Minibinder replacements against PTS glucose transporter subunit IIA

The binder covers a patch of PTS glucose transporter subunit IIA, from Clostridia, where strands are bordered by loops and short helical stretches. The patch is largely hydrophobic, with a pair of histidines set into it and charged side chains around the rim.

The target sequence is: MFNIFNKNNKVEFLAPMTGEIVKIEDVPDKVFAEKMLGDGIAINPSEGTIVAPCSGEIIQIFPTNHAVGIKTETNLELLIHIGIDTVKLNGKGFESFIEKGDKVKAGDKLIKIDLDYVKENAKSLITPLVITNMSEVDKMNKQQGSVVSGKDQVMEVIATR

The starting 63-residue binder, our first template, is: MSKAERVLKMYEETGNLEANFEWVMVKGAARYVEKLGDDPEKKREKFKEILELIEDDFEEALQ

The predicted pose of the binder on its target:
């Protein structure tokens, strides 16, 4: 017969930045901390390269390059918001390697930031990774600790289909 | 009219996020509010509140 009942609707999300995992509730922005945009984790980064946490399509790249929207093949929509209050930097210290419509794989470089510049001029470097359509999520298992971008898992999601 | 108020009005006039909005943060806020068990007026006020909190991130707010 077949084993179609295995966990094929599982989506693994790798670290979008190297650093330390931060619980979403500890993000210094009420909108993220209270999960008003969805659930997920954050990274307190030690390096300035942002990579794709999973395979998908870039559905949005903000004009100042401070945030990215990605849609997976399993119809999950996610937001990576690089730092807090970073839109006010007007793109200074941010370099994009992507455009809307680009197909990406886990580990592909998306954006590079001047980490020291952003740290000095923004409210926080803490970078949320959230799923914005939580109705498509059956279960979310979150990790903790230190992670390397594109190598270590930060969370795993079981999609509802 | 504020950016948040313009977005709220567009949402109320169309009701279809996927056809009219490509803004992941606005879609996220709307999805959050739709799950609240409150009456429509409270949901509308909560949505307006969230939109005001994220309005600096709107693409149209960038120069």
């Amino acid at each position: 017969m077949f084993n179609i009942f295995n966990k094929n609707n599982k989506v693994e999300f790798l670290a979008p930045m190297t650093g330390e995992i931060v619980k979403i509730e500890d993000v210094p922005d009420k909108v993220f901390a209270e999960k008003m945009l969805g659930d997920g984790i954050a990274i307190n980064p030690s390096e300035g390269t942002i990579v794709a946490p999973c395979s998908g399509e870039i559905i949005q790249i903000f004009p100042t390059n401070h945030a990215v929207g990605i849609k997976t093949e399993t119809n999950l929509e996610l937001l990576i918001h690089i730092g807090i209050d970073t839109v006010k930097l007007n793109g200074k210290g941010f370099e994009s390697f992507i455009e809307k419509g680009d197909k990406v794989k886990a580990g592909d470089k998306l954006i590079k930031i001047d980490l020291d510049y952003v740290k000095e001029n923004a409210k926080s470097l803490i970078t949320p990774l959230v799923i914005t359509n939580m109705s498509e999520v059956d279960k979310m298992n979150k990790q903790q600790g230190s992670v390397v971008s594109g190598k270590d898992q930060v969370m795993e999601v079981i999609a509802t289909r | 009219m504020s950016k948040a108020e313009r977005v709220l009005k567009m949402y109320e006039e169309t009701g279809n996020l996927e056809a009219n909005f490509e803004w992941v943060m606005v879609k996220g806020a709307a999805r959050y509010v739709e799950k609240l068990g409150d009456d429509p007026e409270k949901k509308r006020e909560k949505f307006k509140e969230i939109l005001e909190l994220i309005e600096d991130d709107f693409e149209e707010a960038l120069q």

Its second and third helices do most of the contacting. All structures and outcomes here are predictions, with no measured affinities behind them. Each mutant is compared with the template, meaning the best design so far, and every replacement is in the binder.

W23S gives a predicted gain. The loop tryptophan only grazes target Q60, and serine lightly touches Q60 and F62. Such faint contacts explain little, though the loop may settle more easily without the bulky ring. This mutant becomes the template.

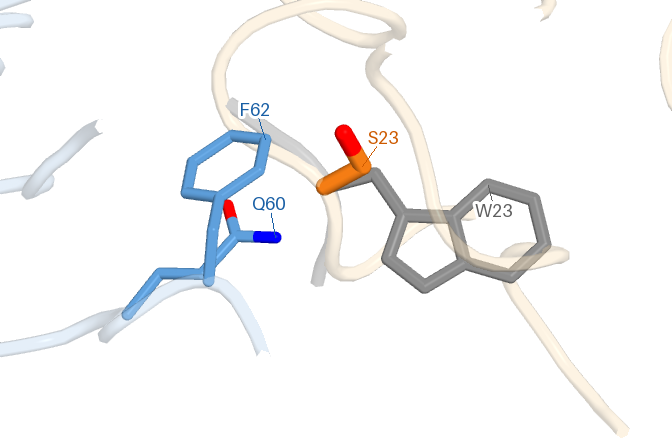
W23S beside target Q60 and F62, with the old side chain gray, the new one orange and target residues blue. The close-ups each come from a single predicted structure, whose polar contacts are dashed; some don't hold up in repeat predictions, and the text doesn't count them.

E60V is predicted to be harmless, but no more. The glutamate, in helix 3, has no lasting contact, whereas valine rests against target P63 and V87. Binder A61 also reaches target F62, while binder L53 leaves target V31, so the changes may cancel. The template stays.

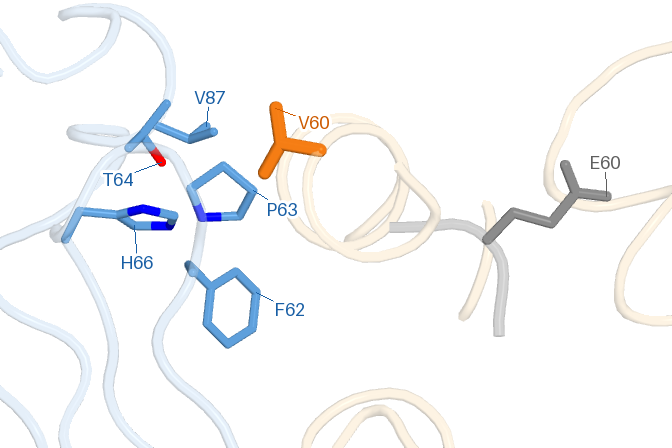
E60V with target F62, P63, T64, H66 and V87, the old binder superimposed on the new pose.

D57E brings a large predicted loss. The aspartate in helix 3 hydrogen-bonds to target H66 and H81 and lies against V87; with glutamate, no reliable binding mode emerges. Since the charge is unchanged, the histidines probably need the carboxylate at the shorter reach.

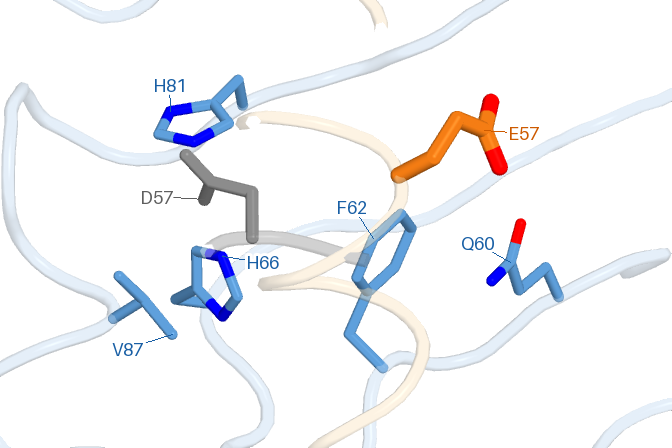
D57E, superimposed on the template's pose, with target Q60, F62, H66, H81 and V87.

V24I+E60V leaves the modelled interface about as good as before. In helix 2, isoleucine keeps the backbone hydrogen bond to target Q60 and the contact with L79, but trades side-chain packing on I59 and Q60 for F62, E77, L78 and T132. Binder V60 and its neighbours behave as they did with E60V alone. The wider contact earns nothing here, and neither replacement is kept.

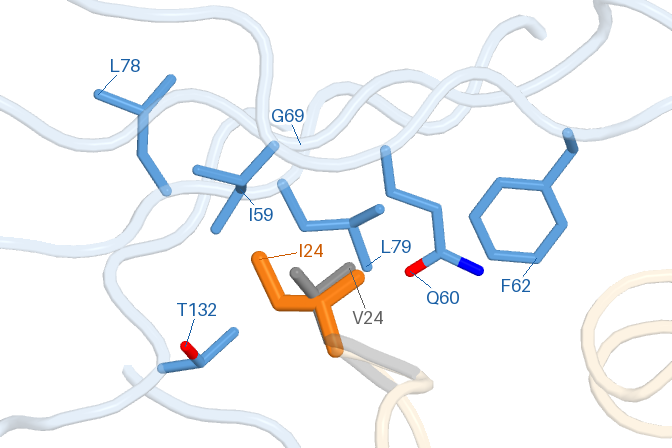
V24I among target I59, Q60, F62, G69, L78, L79 and T132.

With G28Y the modelled interface deteriorates sharply. This helix 2 glycine just brushes target M36, L37 and T132, and the mutant cannot be placed with confidence. Glycine likely lets the helix approach closely, leaving no room for a ring.

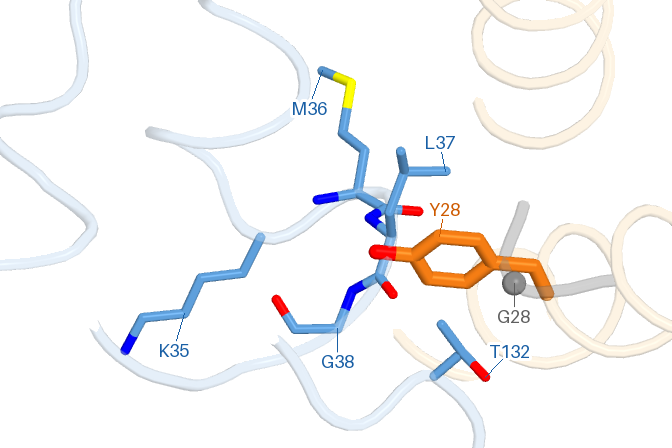
G28Y, superimposed on the template's pose, with target K35, M36, L37, G38 and T132.

A19G+E60V is expected to bind about as well as the template, which stays. Loop position 19 makes no persistent contact as alanine or glycine. Binder V60 touches target V87, and again binder A61 gains target F62 as binder L53 loses target V31.

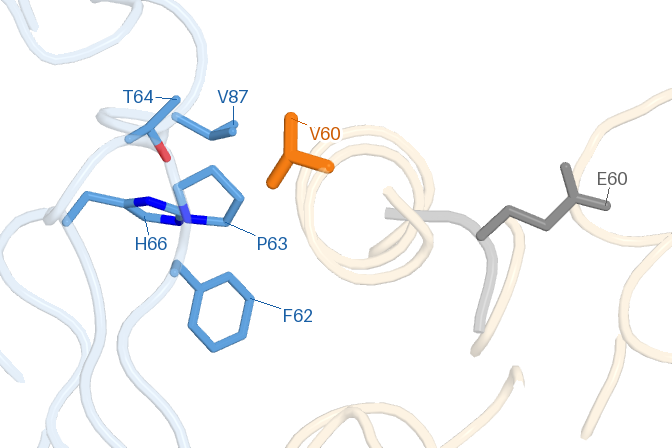
E60V near target F62, P63, T64, H66 and V87, the old binder superimposed on the new pose.

For E22W the prediction is essentially no change. The loop glutamate forms a salt bridge with target K100, and tryptophan finds no stable partner. That bridge appears dispensable, as exposed ion pairs often are. The template keeps its glutamate.

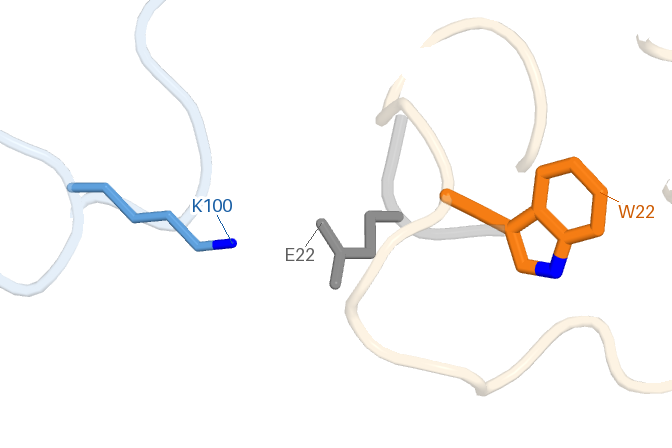
E22W beside target K100.

V24I+F58L is expected to be a stronger binder. Isoleucine retains the backbone bond to target Q60 and the L79 contact, exchanging packing on I59 and Q60 for G69, E77, L78 and T132. Position 58, in helix 3, has no regular target contact with either side chain, yet its neighbours gain some: binder D56 pairs with target K88, E60 meets target T64, and A61 meets target F62. Binder M25 loses target L37. Leucine may let helix 3 sit differently, but neither replacement is tested alone, so the credit belongs to the pair. Both enter the template.

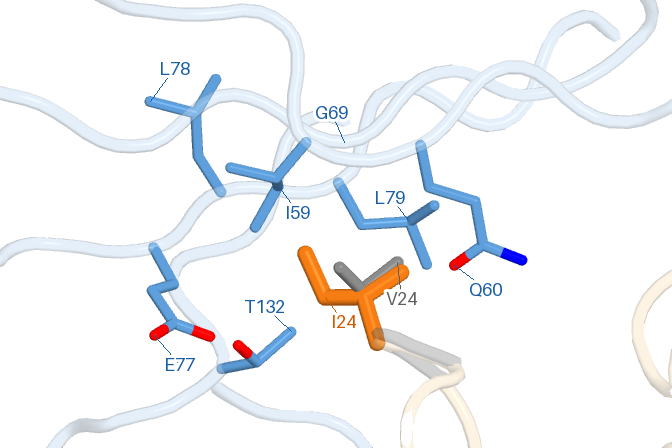
V24I among target I59, Q60, G69, E77, L78, L79 and T132.

R31L is predicted to be very harmful. From helix 2, the arginine forms a salt bridge with target E77, hydrogen-bonds to T132 and leans on N133. Leucine can supply neither polar interaction, and the mutant has no convincing docked position.

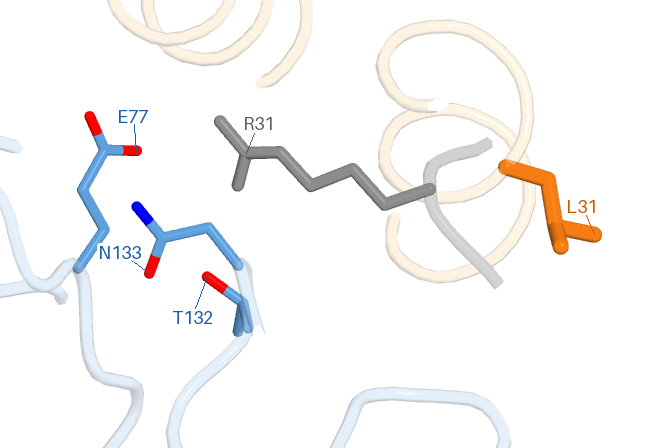
R31L facing target E77, T132 and N133.

R31A is likewise a large predicted loss, again without a dependable pose. Because a small side chain fares as badly as leucine, the likely cause is the missing guanidinium group at target E77 and T132, rather than crowding.

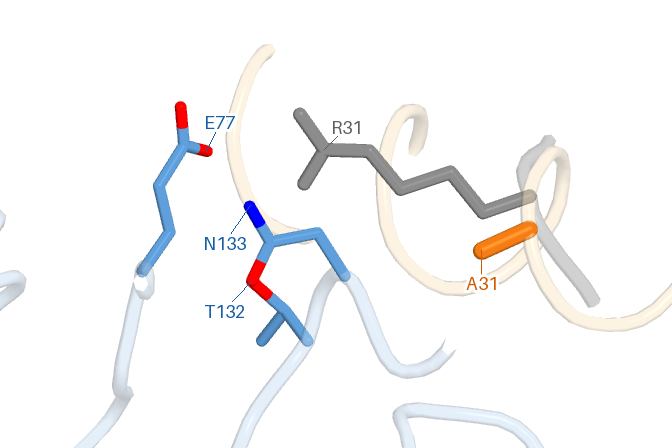
R31A facing target E77, T132 and N133.

D57I is expected to be a much weaker binder. Isoleucine still touches target V87 but cannot hydrogen-bond to H66 or H81. New contacts from binder I24 to target F62 and binder M25 to target L37 do not compensate, which suggests that this site needs well-placed polar partners.

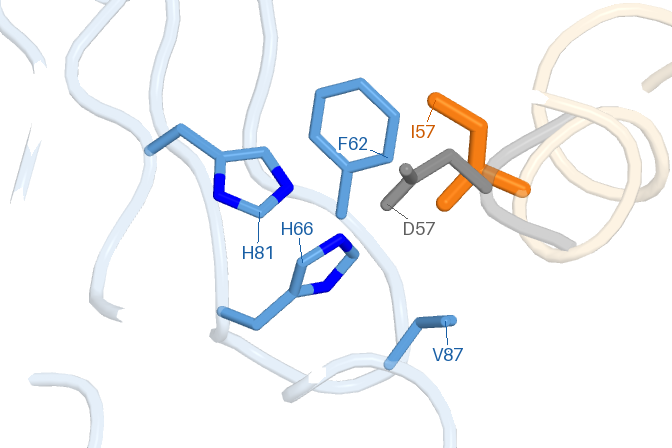
D57I with target F62, H66, H81 and V87.

The modelled interface deteriorates with I24Q+Y32A. Glutamine keeps the backbone bond to target Q60, lies against I59 and L79 and hydrogen-bonds to E77 and T132, but loses isoleucine's broader packing. Further along helix 2, alanine holds on to target M36 but lacks tyrosine's contact with K35. Elsewhere, binder D57 loses its bond to target H81, and binder E60 leaves target T64 and V87 to bond with Q60. Binder E22 and M25 regain target K100 and L37, respectively. Either replacement could be responsible for the loss.

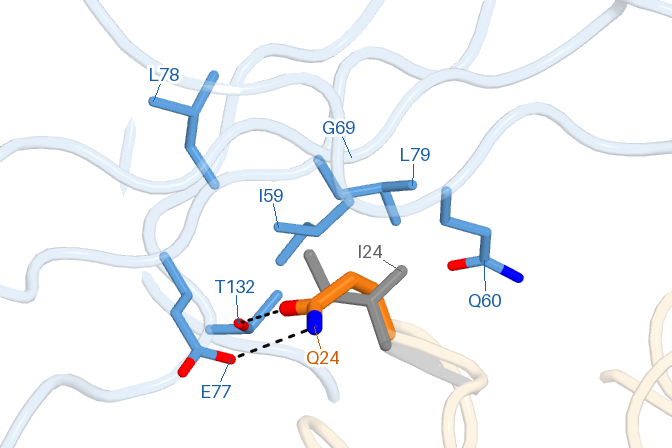
I24Q among target I59, Q60, G69, E77, L78, L79 and T132.

I50L is predicted to be harmful. In helix 3, isoleucine sits against target M36; leucine keeps that contact and adds V31, while binder E22 pairs with target K100. The contacts do not account for the loss.

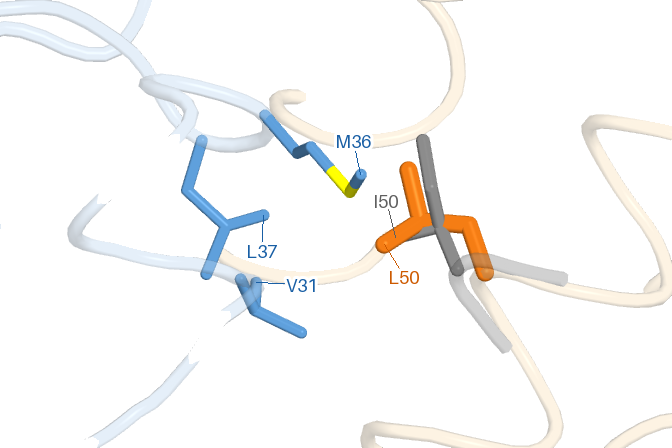
I50L beside target V31, M36 and L37.

I50V, in turn, is predicted to be harmless, with valine still against target M36. Valine and isoleucine both branch at the beta carbon and leucine does not, so shape may matter more than size here. With no gain, the template keeps isoleucine.

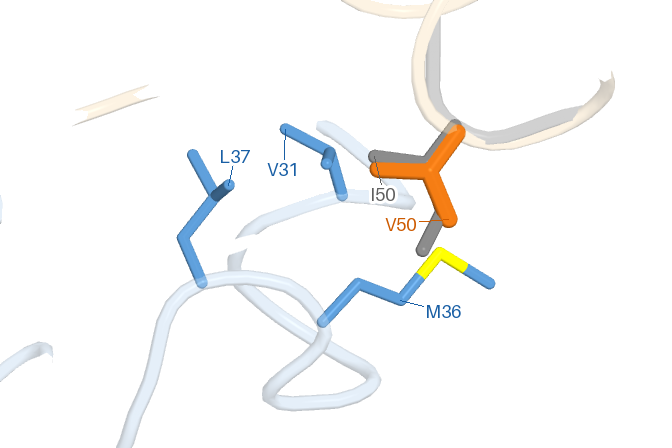
I50V beside target V31, M36 and L37.

Y32W yields a predicted loss. Tyrosine lies against target K35 and M36, whereas tryptophan keeps M36 and swaps the K35 packing for a hydrogen bond to its backbone. The bridge from binder E22 to target K100 also appears. Alanine lost the same packing in the earlier double mutant, so tyrosine's fit along the lysine may be what counts.

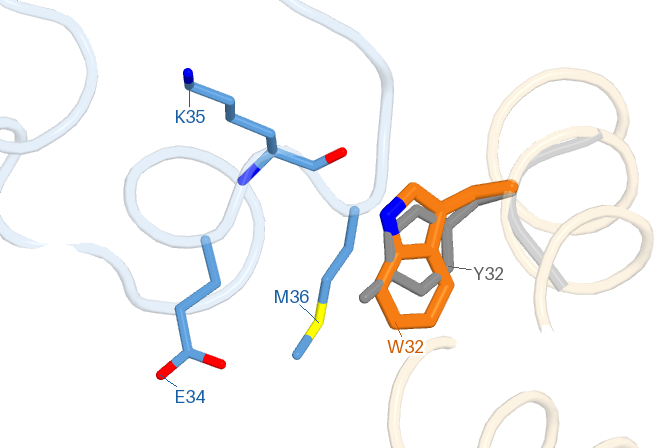
Y32W next to target E34, K35 and M36.

I54P is expected to be a far weaker binder. The isoleucine contacts target V31, and with proline no trustworthy complex forms. Proline lacks the amide hydrogen a helix needs and probably distorts helix 3 about a turn before binder D57.

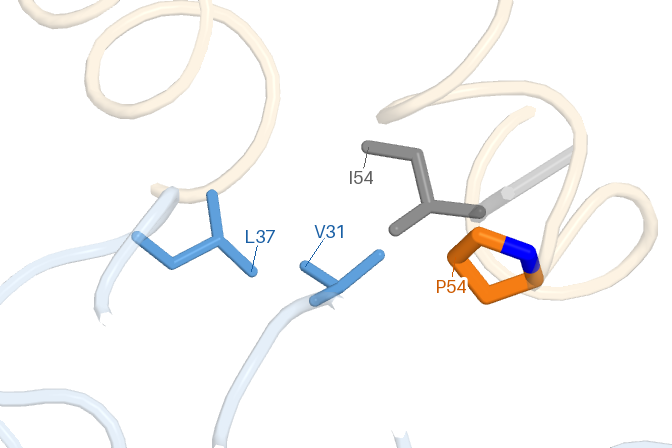
I54P near target V31 and L37.

I54V+D57M comes out as a predicted loss. Valine preserves the contact with target V31. Methionine spreads over target F62, H66, H81 and V87 but gives up the hydrogen bonds to the histidines. Binder I24 also loses target E77, M25 loses target H81 and D56 loses target K88, while E22 gains target K100. The missing aspartate is the natural suspect, though the two replacements are not separated.

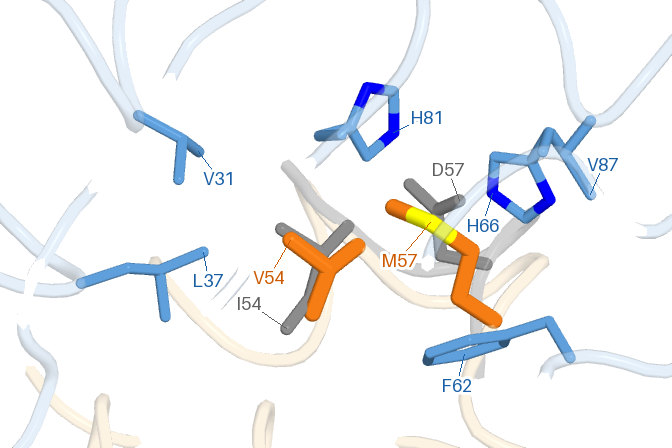
I54V+D57M with target V31, L37, F62, H66, H81 and V87.

With E60V on the present template, the modelled interface improves. The glutamate now lies against target T64 and V87, and valine takes up P63 and V87, a sensible match of nonpolar surfaces. The same replacement was neutral before V24I+F58L, when it came with the loss of binder L53's contact to target V31. No such loss appears here, so its value seems to depend on how helix 3 is seated. It is kept.

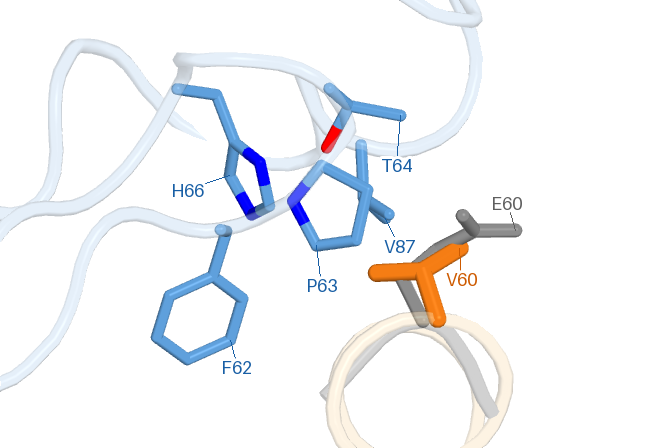
E60V with target F62, P63, T64, H66 and V87.

The best design is therefore W23S+V24I+F58L+E60V, a large predicted gain over the start, with a confidently modelled interface.

Its sequence is: MSKAERVLKMYEETGNLEANFESIMVKGAARYVEKLGDDPEKKREKFKEILELIEDDLEVALQ

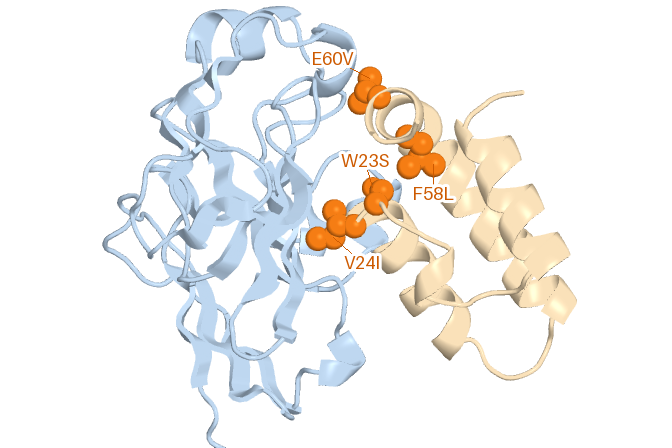
The final complex, with the target pale blue, the binder pale orange and side chains that differ from the start as orange spheres.

The predictions favor a binder with two polar anchors: a short carboxylate at 57 for target H66 and H81, and arginine at 31 for target E77 and T132. Around them they favor closely fitted packing, with valine or isoleucine at 24 over target L79, tyrosine at 32 along target K35 and M36, and isoleucine or valine at 50 on target M36. Glycine at 28 appears to allow a close approach, and position 54 suits a hydrophobic residue that preserves the helix beside target V31. Serine is preferred to tryptophan at 23, and once I24 and L58 are present, valine at 60 suits target P63 and V87.

The predictions argue against lengthening D57, making either anchor nonpolar, putting a ring at 28 or proline at 54, and using tryptophan at 32 or leucine at 50. Extra contacts alone, including the salt bridge to target K100, do not reliably bring a predicted gain.